# Substitutions in a minibinder against a hydrogenase maturation protease

The target, a hydrogenase maturation protease from Eubacteriales: MIKVFGIGNILLGDDGIGVYVVDKIKNSKVSLKENIEFIVGETDFLYCINEIHKKDLVIIIDSTYLGKTCGSISVFNFKECNKFILKSKTSHEENLLDILIKEKPYINGYLLGIEIDKVEYSLNLSNNLFNKFEYICNDVLSIIENIINGGL

The starting minibinder, 90 residues long: MADLTPEERAEYLRFRDELREQAWRYVGQLVAELIPEARDWTQEQLEASPYGRQFSDLLAAAEEEGERRGHNPPMLTIMQQFQALMAAAQ

Modelled complex:
Amino acid sequence: MIKVFGIGNILLGDDGIGVYVVDKIKNSKVSLKENIEFIVGETDFLYCINEIHKKDLVIIIDSTYLGKTCGSISVFNFKECNKFILKSKTSHEENLLDILIKEKPYINGYLLGIEIDKVEYSLNLSNNLFNKFEYICNDVLSIIENIINGGL
Amino acid sequence: MADLTPEERAEYLRFRDELREQAWRYVGQLVAELIPEARDWTQEQLEASPYGRQFSDLLAAAEEEGERRGHNPPMLTIMQQFQALMAAAQ
């Protein structure tokens, strides 16, 4: 019932950070005690939308380019998400969150935006973001646990 | 399946096609590390090359699997498979 999506384009360097993080967590032996599914979605938002059902809590792990410290994580409830989040994907008219809000407005969830260092054509994370990768993964896990327990 | 508008569906397909074009750009770069002349190849020449055909086979296999499962494997997986093939060739 909890669906965590790694979103981004791995061919655009740091833009793939959400994908790399979710892929790392999915393949690890981290024990989260809920029914949690980690889904590598990339830019295939039709696939991602089809994986989302009425009672799911959705967590989207994606990149942001908001001028914050590289590797910092911003947490937005879907009700808070608007034009500002979409600007991190300015070459795209639509993305998963935009389509989800339009097509499944009853879904609750969060966007975890990982601040990137640079936008470039590369198969690799920037050195700055790569050096922080393990910290970012641990921070994402901590935030997910807080979301799961946060109604307490 | 969600009820996407025709516009939303067209945008999804456009993003998918753009991703595949970008992936071919990186395939060309990887091949050129082994075969410097590949830097000057056309897309048609790249696709006809031995490594280009191997990548085309990976894409075709991914599409065939996607038809059976309702979605393709991630591009991350496809690129990892190709990089392993390139490493094995050397």

The target site combines hydrophobic loop residues (Ile10, Leu11, Tyr121, Leu123) with an acidic loop from Glu42 to Asp44. A strand supplies Val40, and helices supply Val19, Tyr20, Asp23, Phe45, Leu46, Tyr47 and Asn50. All structures and outcomes here are computed predictions, untested by experiment.

Each step alters the baseline, the best design so far. Substitutions are always in the binder, and the residues they contact belong to the target.

Step 1. Valine goes in place of His71, which rests against target Tyr47, and arginine in place of Met75, whose backbone hydrogen-bonds to target Glu42. Predicted affinity decreases sharply, and no reliable pose emerges. Arginine may suit the nearby hydrophobic loop poorly, though either change could be responsible.

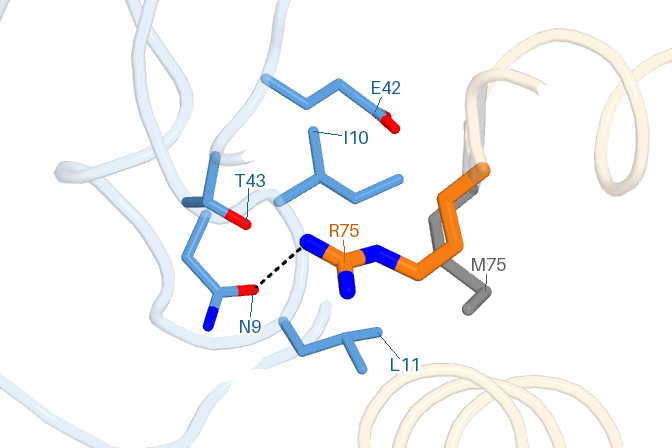
Arginine in place of Met75 near target Ile10, Leu11 and Glu42, with the old side chain gray, the new orange and target residues blue. Throughout, dashed lines are the polar contacts of just the one model drawn; the description keeps to bonds found in a majority of the models.

Step 2. Glycine replaces Ala2, at the interface's edge, and alanines replace Glu8, near target Ile99 and Glu103, and Leu19, against target Leu11. The combination is predicted to be harmful. With the pose uncertain, lost hydrophobic contact at position 19 is only a possible cause.

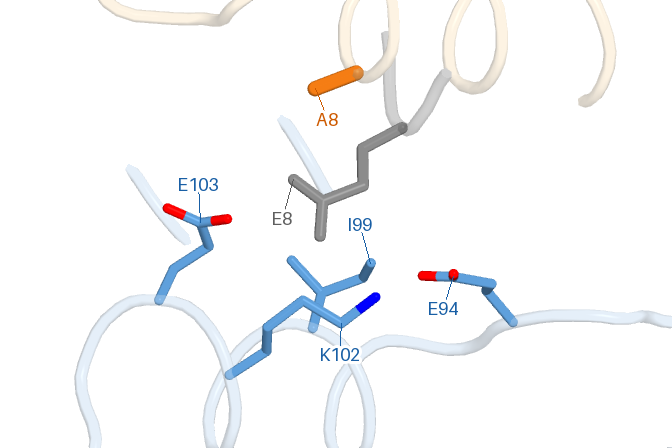
Alanine in place of Glu8, overlaid on the baseline pose near target Glu94, Ile99 and Glu103.

Step 3. Phenylalanine stands in place of Met1, which touches target Leu46 and Asn50, and leucine in place of Glu8, close to target Glu94 and Glu103. Predicted affinity is essentially unchanged. Leu8 meets target Phe45 while Phe1 makes no lasting contact, so gains and losses may cancel. The baseline stays.

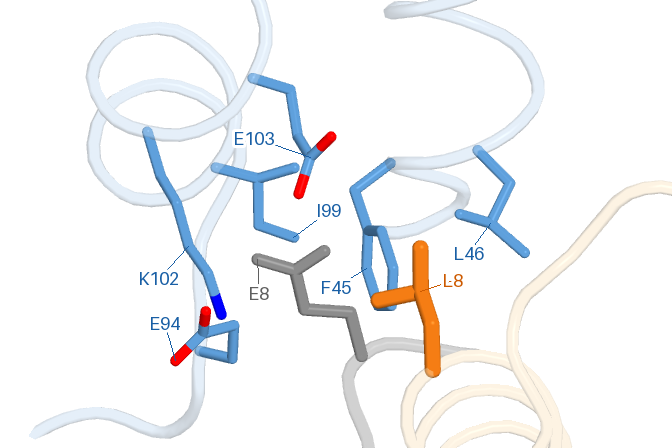
Leucine in place of Glu8, with target Phe45, Glu94 and Glu103.

Step 4. Threonine replaces Leu19, beside target Leu11, and phenylalanine replaces Leu76, which nestles against target Ile10, Tyr20 and Asp23. Predicted affinity decreases. The binder has no dependable placement, perhaps because the ring crowds its site or threonine offers less hydrophobic surface.

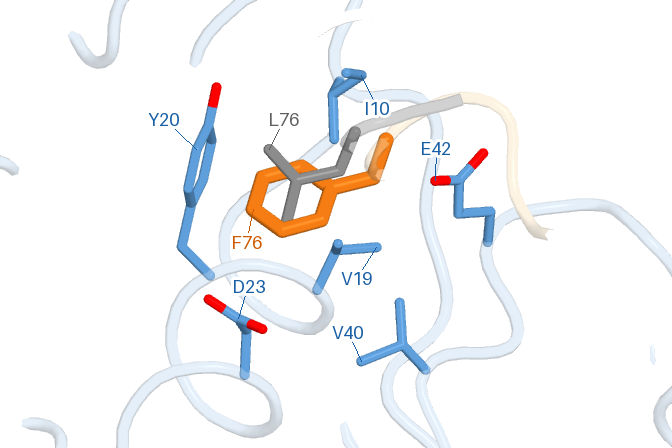
Phenylalanine in place of Leu76, among target Ile10, Tyr20 and Asp23.

Step 5. This variant has tyrosine in place of Leu4, which touches target Leu46, and lysine in place of Leu76, against target Ile10 and Tyr20. The pair is predicted to be harmful, and its contacts are unresolved. Burying lysine's charge could be costly, even with target Asp23 nearby.

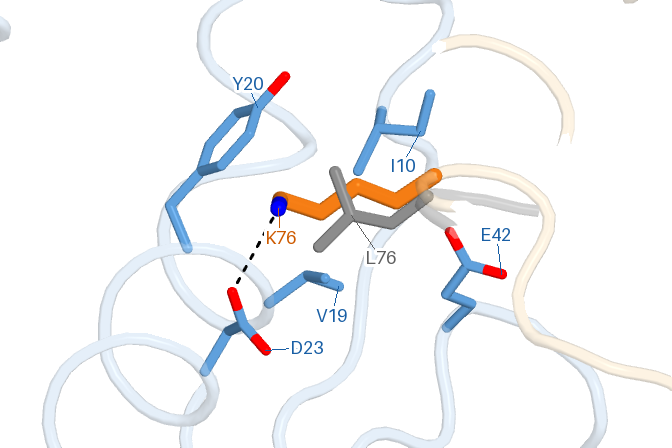
Lysine in place of Leu76, near target Val19, Tyr20 and Asp23.

Step 6. Arginine replaces Glu11, near the like charge of target Glu93, and threonine replaces Ala23, which grazes target Leu11. Predicted affinity decreases despite the apparently better charge match. No clear pose explains this, although threonine's branched side chain generally suits helices less well than alanine.

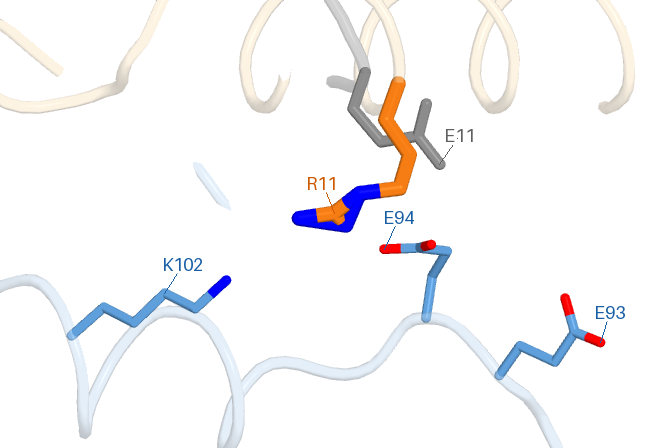
Arginine in place of Glu11, with target Glu93, Glu94 and Lys102.

Step 7. Lysines replace Arg14, salt-bridged to target Glu93, and Gln22, hydrogen-bonded to target Asn9, while alanine replaces Met75 beside target Glu42. Together they are predicted to be harmful. The binding arrangement becomes uncertain, possibly through disruption of those polar contacts.

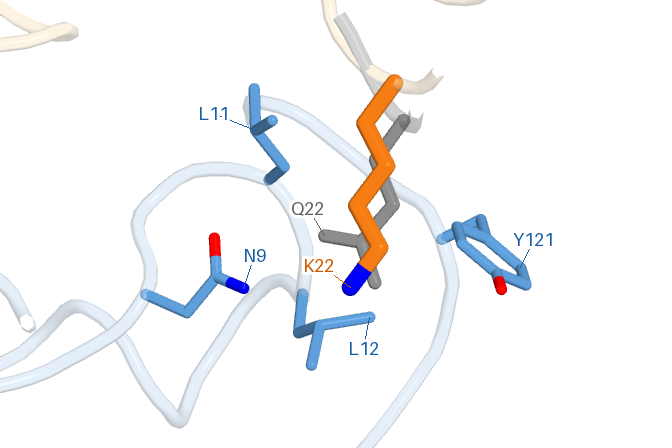
Lysine in place of Gln22, near target Asn9 and Tyr121.

Step 8. Glutamate goes in place of the peripheral Asp3, phenylalanine in place of Tyr12 and arginine in place of Gln22. The last two originals hydrogen-bond to target Asp44 and Asn9, respectively. Predicted affinity decreases greatly, leaving no trustworthy pose. Phenylalanine lacks tyrosine's hydroxyl and arginine adds bulk and charge, but their effects cannot be separated.

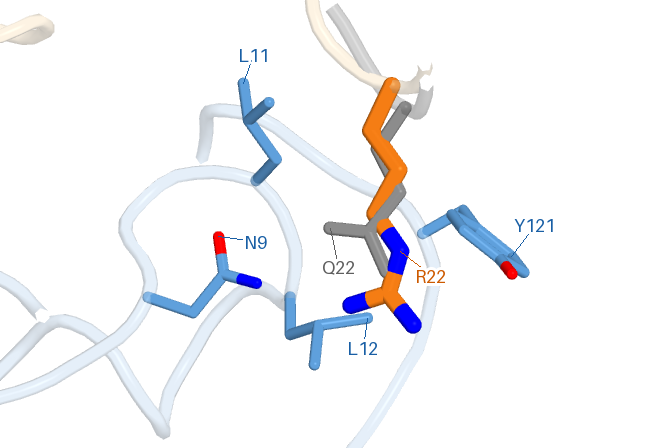
Arginine in place of Gln22, near target Asn9, Leu11 and Tyr121.

Step 9. Tyrosine replaces Arg14, the partner of target Glu93, and threonine replaces Ala23 near target Leu11. This is predicted to be harmful, with no settled pose. Sharing Thr23 with step 6 makes that residue suspect, though losing the salt bridge could also matter.

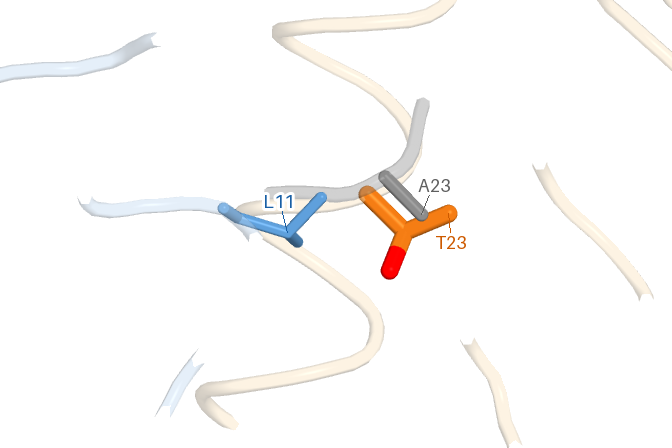
Threonine in place of Ala23, beside target Leu11.

Step 10. Proline stands in place of Ala2, which brushes target Ile49, Asn50 and Lys104, and threonine in place of His71, against target Tyr47. Predicted affinity decreases and the interface is poorly defined. As with valine in step 1, a short, branched residue at 71 may fit badly.

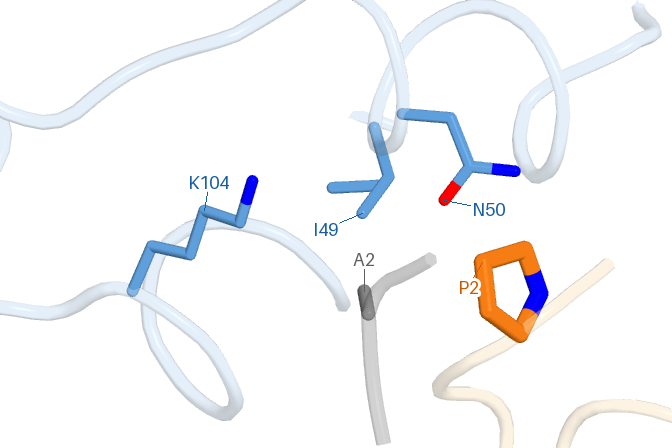
Proline in place of Ala2, overlaid on the baseline pose near target Ile49, Asn50 and Lys104.

Step 11. Asparagine replaces the peripheral Asp3, alanine replaces Glu11 near target Glu93, and glutamate replaces Phe15 against target His92. The set is predicted to be harmless but is not kept. Asn3 and Ala11 hold no contact, Glu15 grazes target Thr43, and Tyr12 loses its hydrogen bond to target Asp44. Reduced repulsion at position 11 may offset the losses.

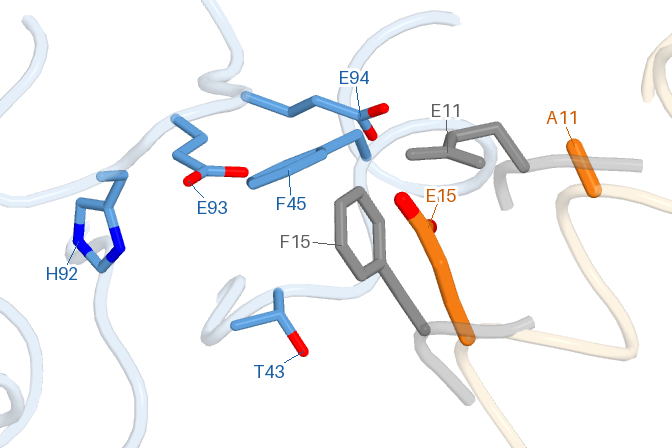
Glutamate in place of Phe15 and alanine in place of Glu11, with target Thr43, His92 and Glu93.

Step 12. Serines replace Thr5, which skims target Glu103, and Pro73, which has no regular partner. Predicted affinity holds roughly level, so the starting design remains the baseline. Neither serine engages the target, which may explain the tolerance, although Leu76 loses contact with target Ile10.

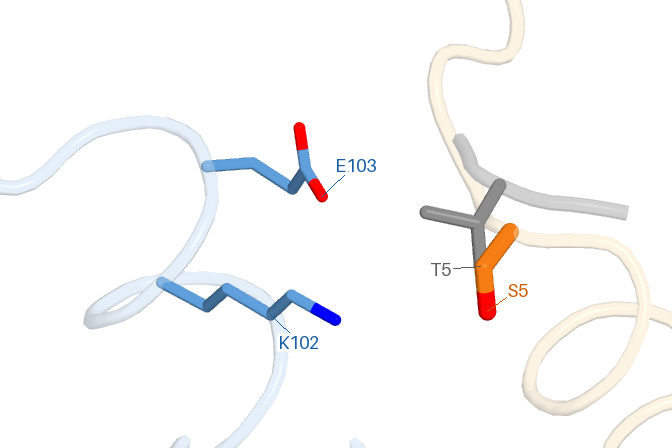
Serine in place of Thr5, near target Lys102 and Glu103.

Step 13. Leucine goes in place of Tyr26, which hydrogen-bonds to the backbone of target Leu11, Tyr121 and Ser122. Asparagine also replaces His71 beside target Tyr47, and threonine replaces Met75 beside target Glu42. Predicted affinity increases, and all three enter the baseline. Leu26 keeps the packing without the hydrogen bonds, Asn71 still meets target Tyr47, and Thr75 keeps its backbone bond while adding contact with target Ile10 and Leu11. Elsewhere, Glu8 and Glu11 escape target Glu103 and Glu93, while Tyr12 loses its bond to target Asp44. Better packing and less repulsion plausibly outweigh the lost bonds.

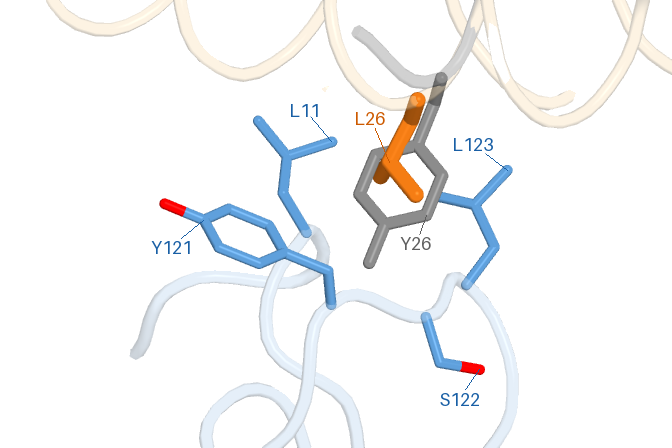
Leucine in place of Tyr26, with target Leu11, Tyr121, Ser122 and Leu123.

Step 14. Asparagine replaces Glu18, which has no consistent contact, and tyrosine replaces Leu76, against target Tyr20 and Asp23. The pair is predicted to be very harmful and yields no credible pose. Taken with step 4, this suggests that position 76 has little room for a ring.

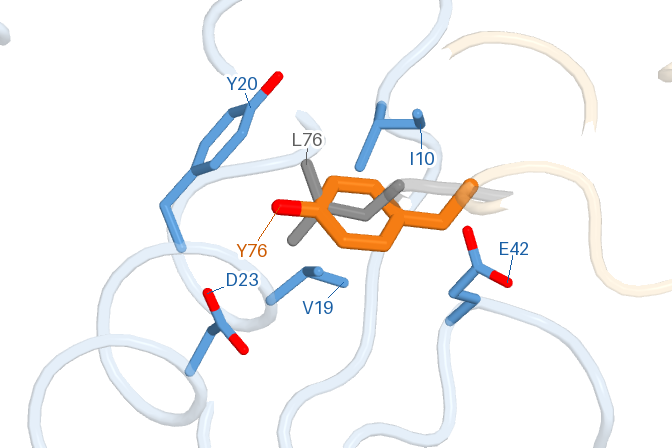
Tyrosine in place of Leu76, among target Val19, Tyr20 and Asp23.

Step 15. Lysine goes in place of Phe15, which lies against target Thr43 and Asp44, and histidine returns in place of Asn71 beside target Tyr47. Predicted affinity increases greatly, and both are carried forward. Lys15 touches target Thr43, and His71 retains the contact with target Tyr47. A positive charge probably suits the acidic loop, and histidine may cover the tyrosine better, but neither is tested alone.

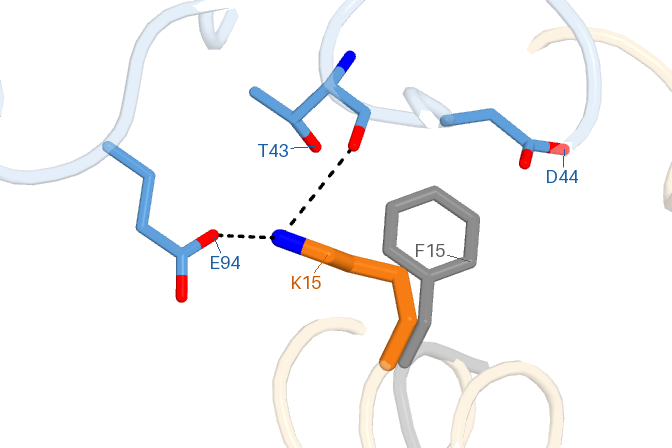
Lysine in place of Phe15, near target Thr43, Asp44 and Glu94.

Step 16. Proline replaces Arg25, against target Tyr121, and leucine replaces Asn72, which lightly touches target Asp44. The pair is predicted to be helpful and joins the baseline. Both positions keep their partners. Elsewhere, Glu8 gains a hydrogen bond to target Asn50 and Glu11 approaches the like-charged target Asp44, while Lys15 leaves target Thr43 and Gln22 loses its bond to target Asn9. These mixed changes do not clearly explain the gain.

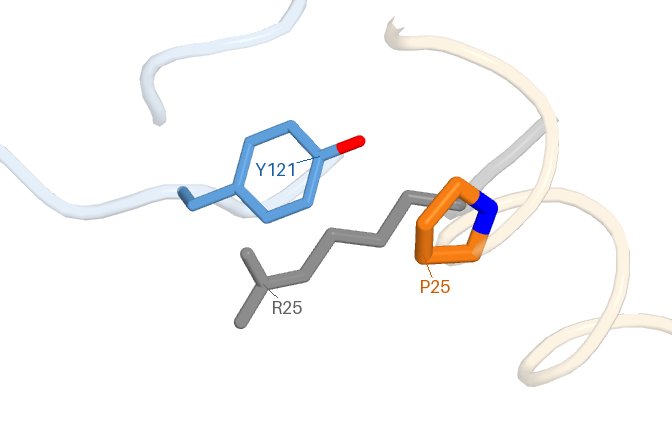
Proline in place of Arg25 beside target Tyr121, with the old binder overlaid on the new pose.

Step 17. Glutamate stands in place of Lys15, now salt-bridged to target Glu42 and Asp44. Isoleucine replaces Leu30, against target Leu123, and methionine replaces Thr75, against target Ile10 and Leu11. Predicted affinity decreases steeply. The salt bridges vanish, Ile30 scarcely reaches its partner, and Met75 misses target Leu11. Charge reversal beside the acidic loop is a likely contributor, alongside looser packing. Glu15 is tolerated in step 11, but there it displaces no salt bridge.

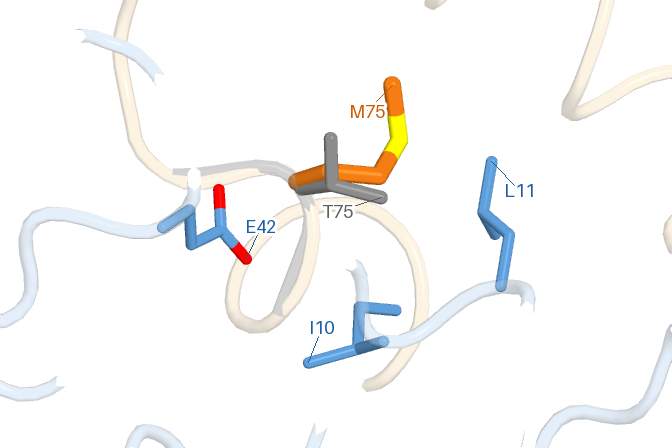
Methionine in place of Thr75, with target Ile10, Leu11 and Glu42.

Step 18. Glutamate replaces Gln22, whose backbone hydrogen-bonds to target Tyr121. At two positions without stable contacts, glutamate replaces Gln29 and proline replaces Glu33. The set is predicted to be harmful, so the baseline stands. Glu22 gains a hydrogen bond to target Asn9, but Glu11 loses one to the backbone of target Phe45. Proline may distort the first helix here, even though it is accommodated at position 25.

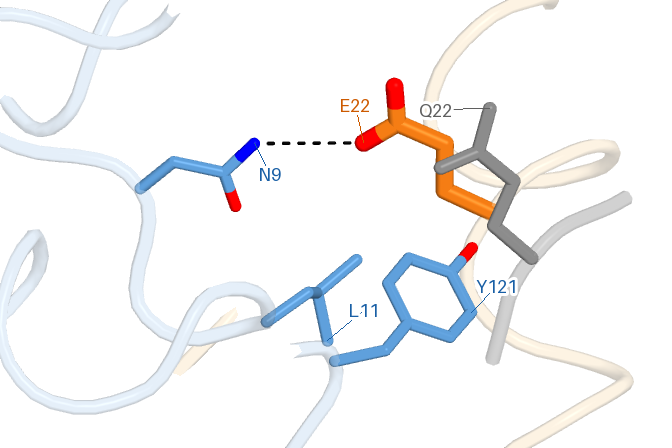
Glutamate in place of Gln22, near target Asn9, Leu11 and Tyr121.

The best design overall comes from step 16, differing from the start by Lys15, Pro25, Leu26, Leu72 and Thr75: MADLTPEERAEYLRKRDELREQAWPLVGQLVAELIPEARDWTQEQLEASPYGRQFSDLLAAAEEEGERRGHLPPTLTIMQQFQALMAAAQ

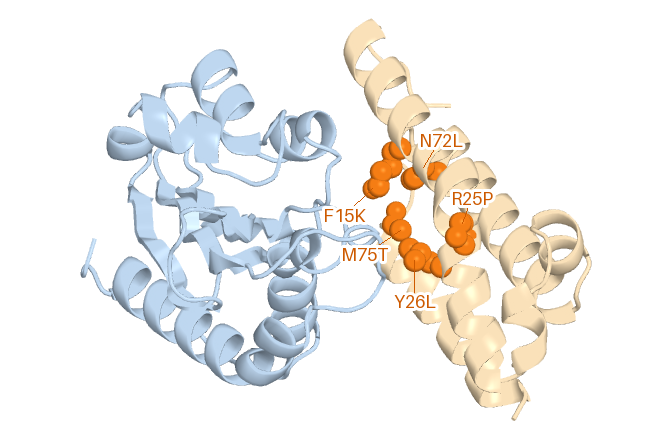
The final complex, with the target pale blue, the binder pale orange and side chains that differ from the start as orange spheres.

Against this target, the predictions favor compact hydrophobic packing and a positive charge facing the acidic loop. Binder Leu26, Leu30, Thr75 and Met79 cover the patch formed by target Ile10, Leu11, Tyr121 and Leu123, while Lys15 pairs with target Glu42 and Asp44. His71 meets target Tyr47, Leu76 fits against target Val19 and Tyr20, and the backbone at 75 and 76 hydrogen-bonds to target Glu42. Polar residues on the first helix add hydrogen bonds, notably from Glu11 to the target backbone at Phe45 through Tyr47.

The predictions disfavor aromatic residues or lysine at 76, valine or threonine at 71, positive charge at 22, threonine at 23, and reversing the charge of Lys15. Because every step combines substitutions, each of these preferences remains an inference.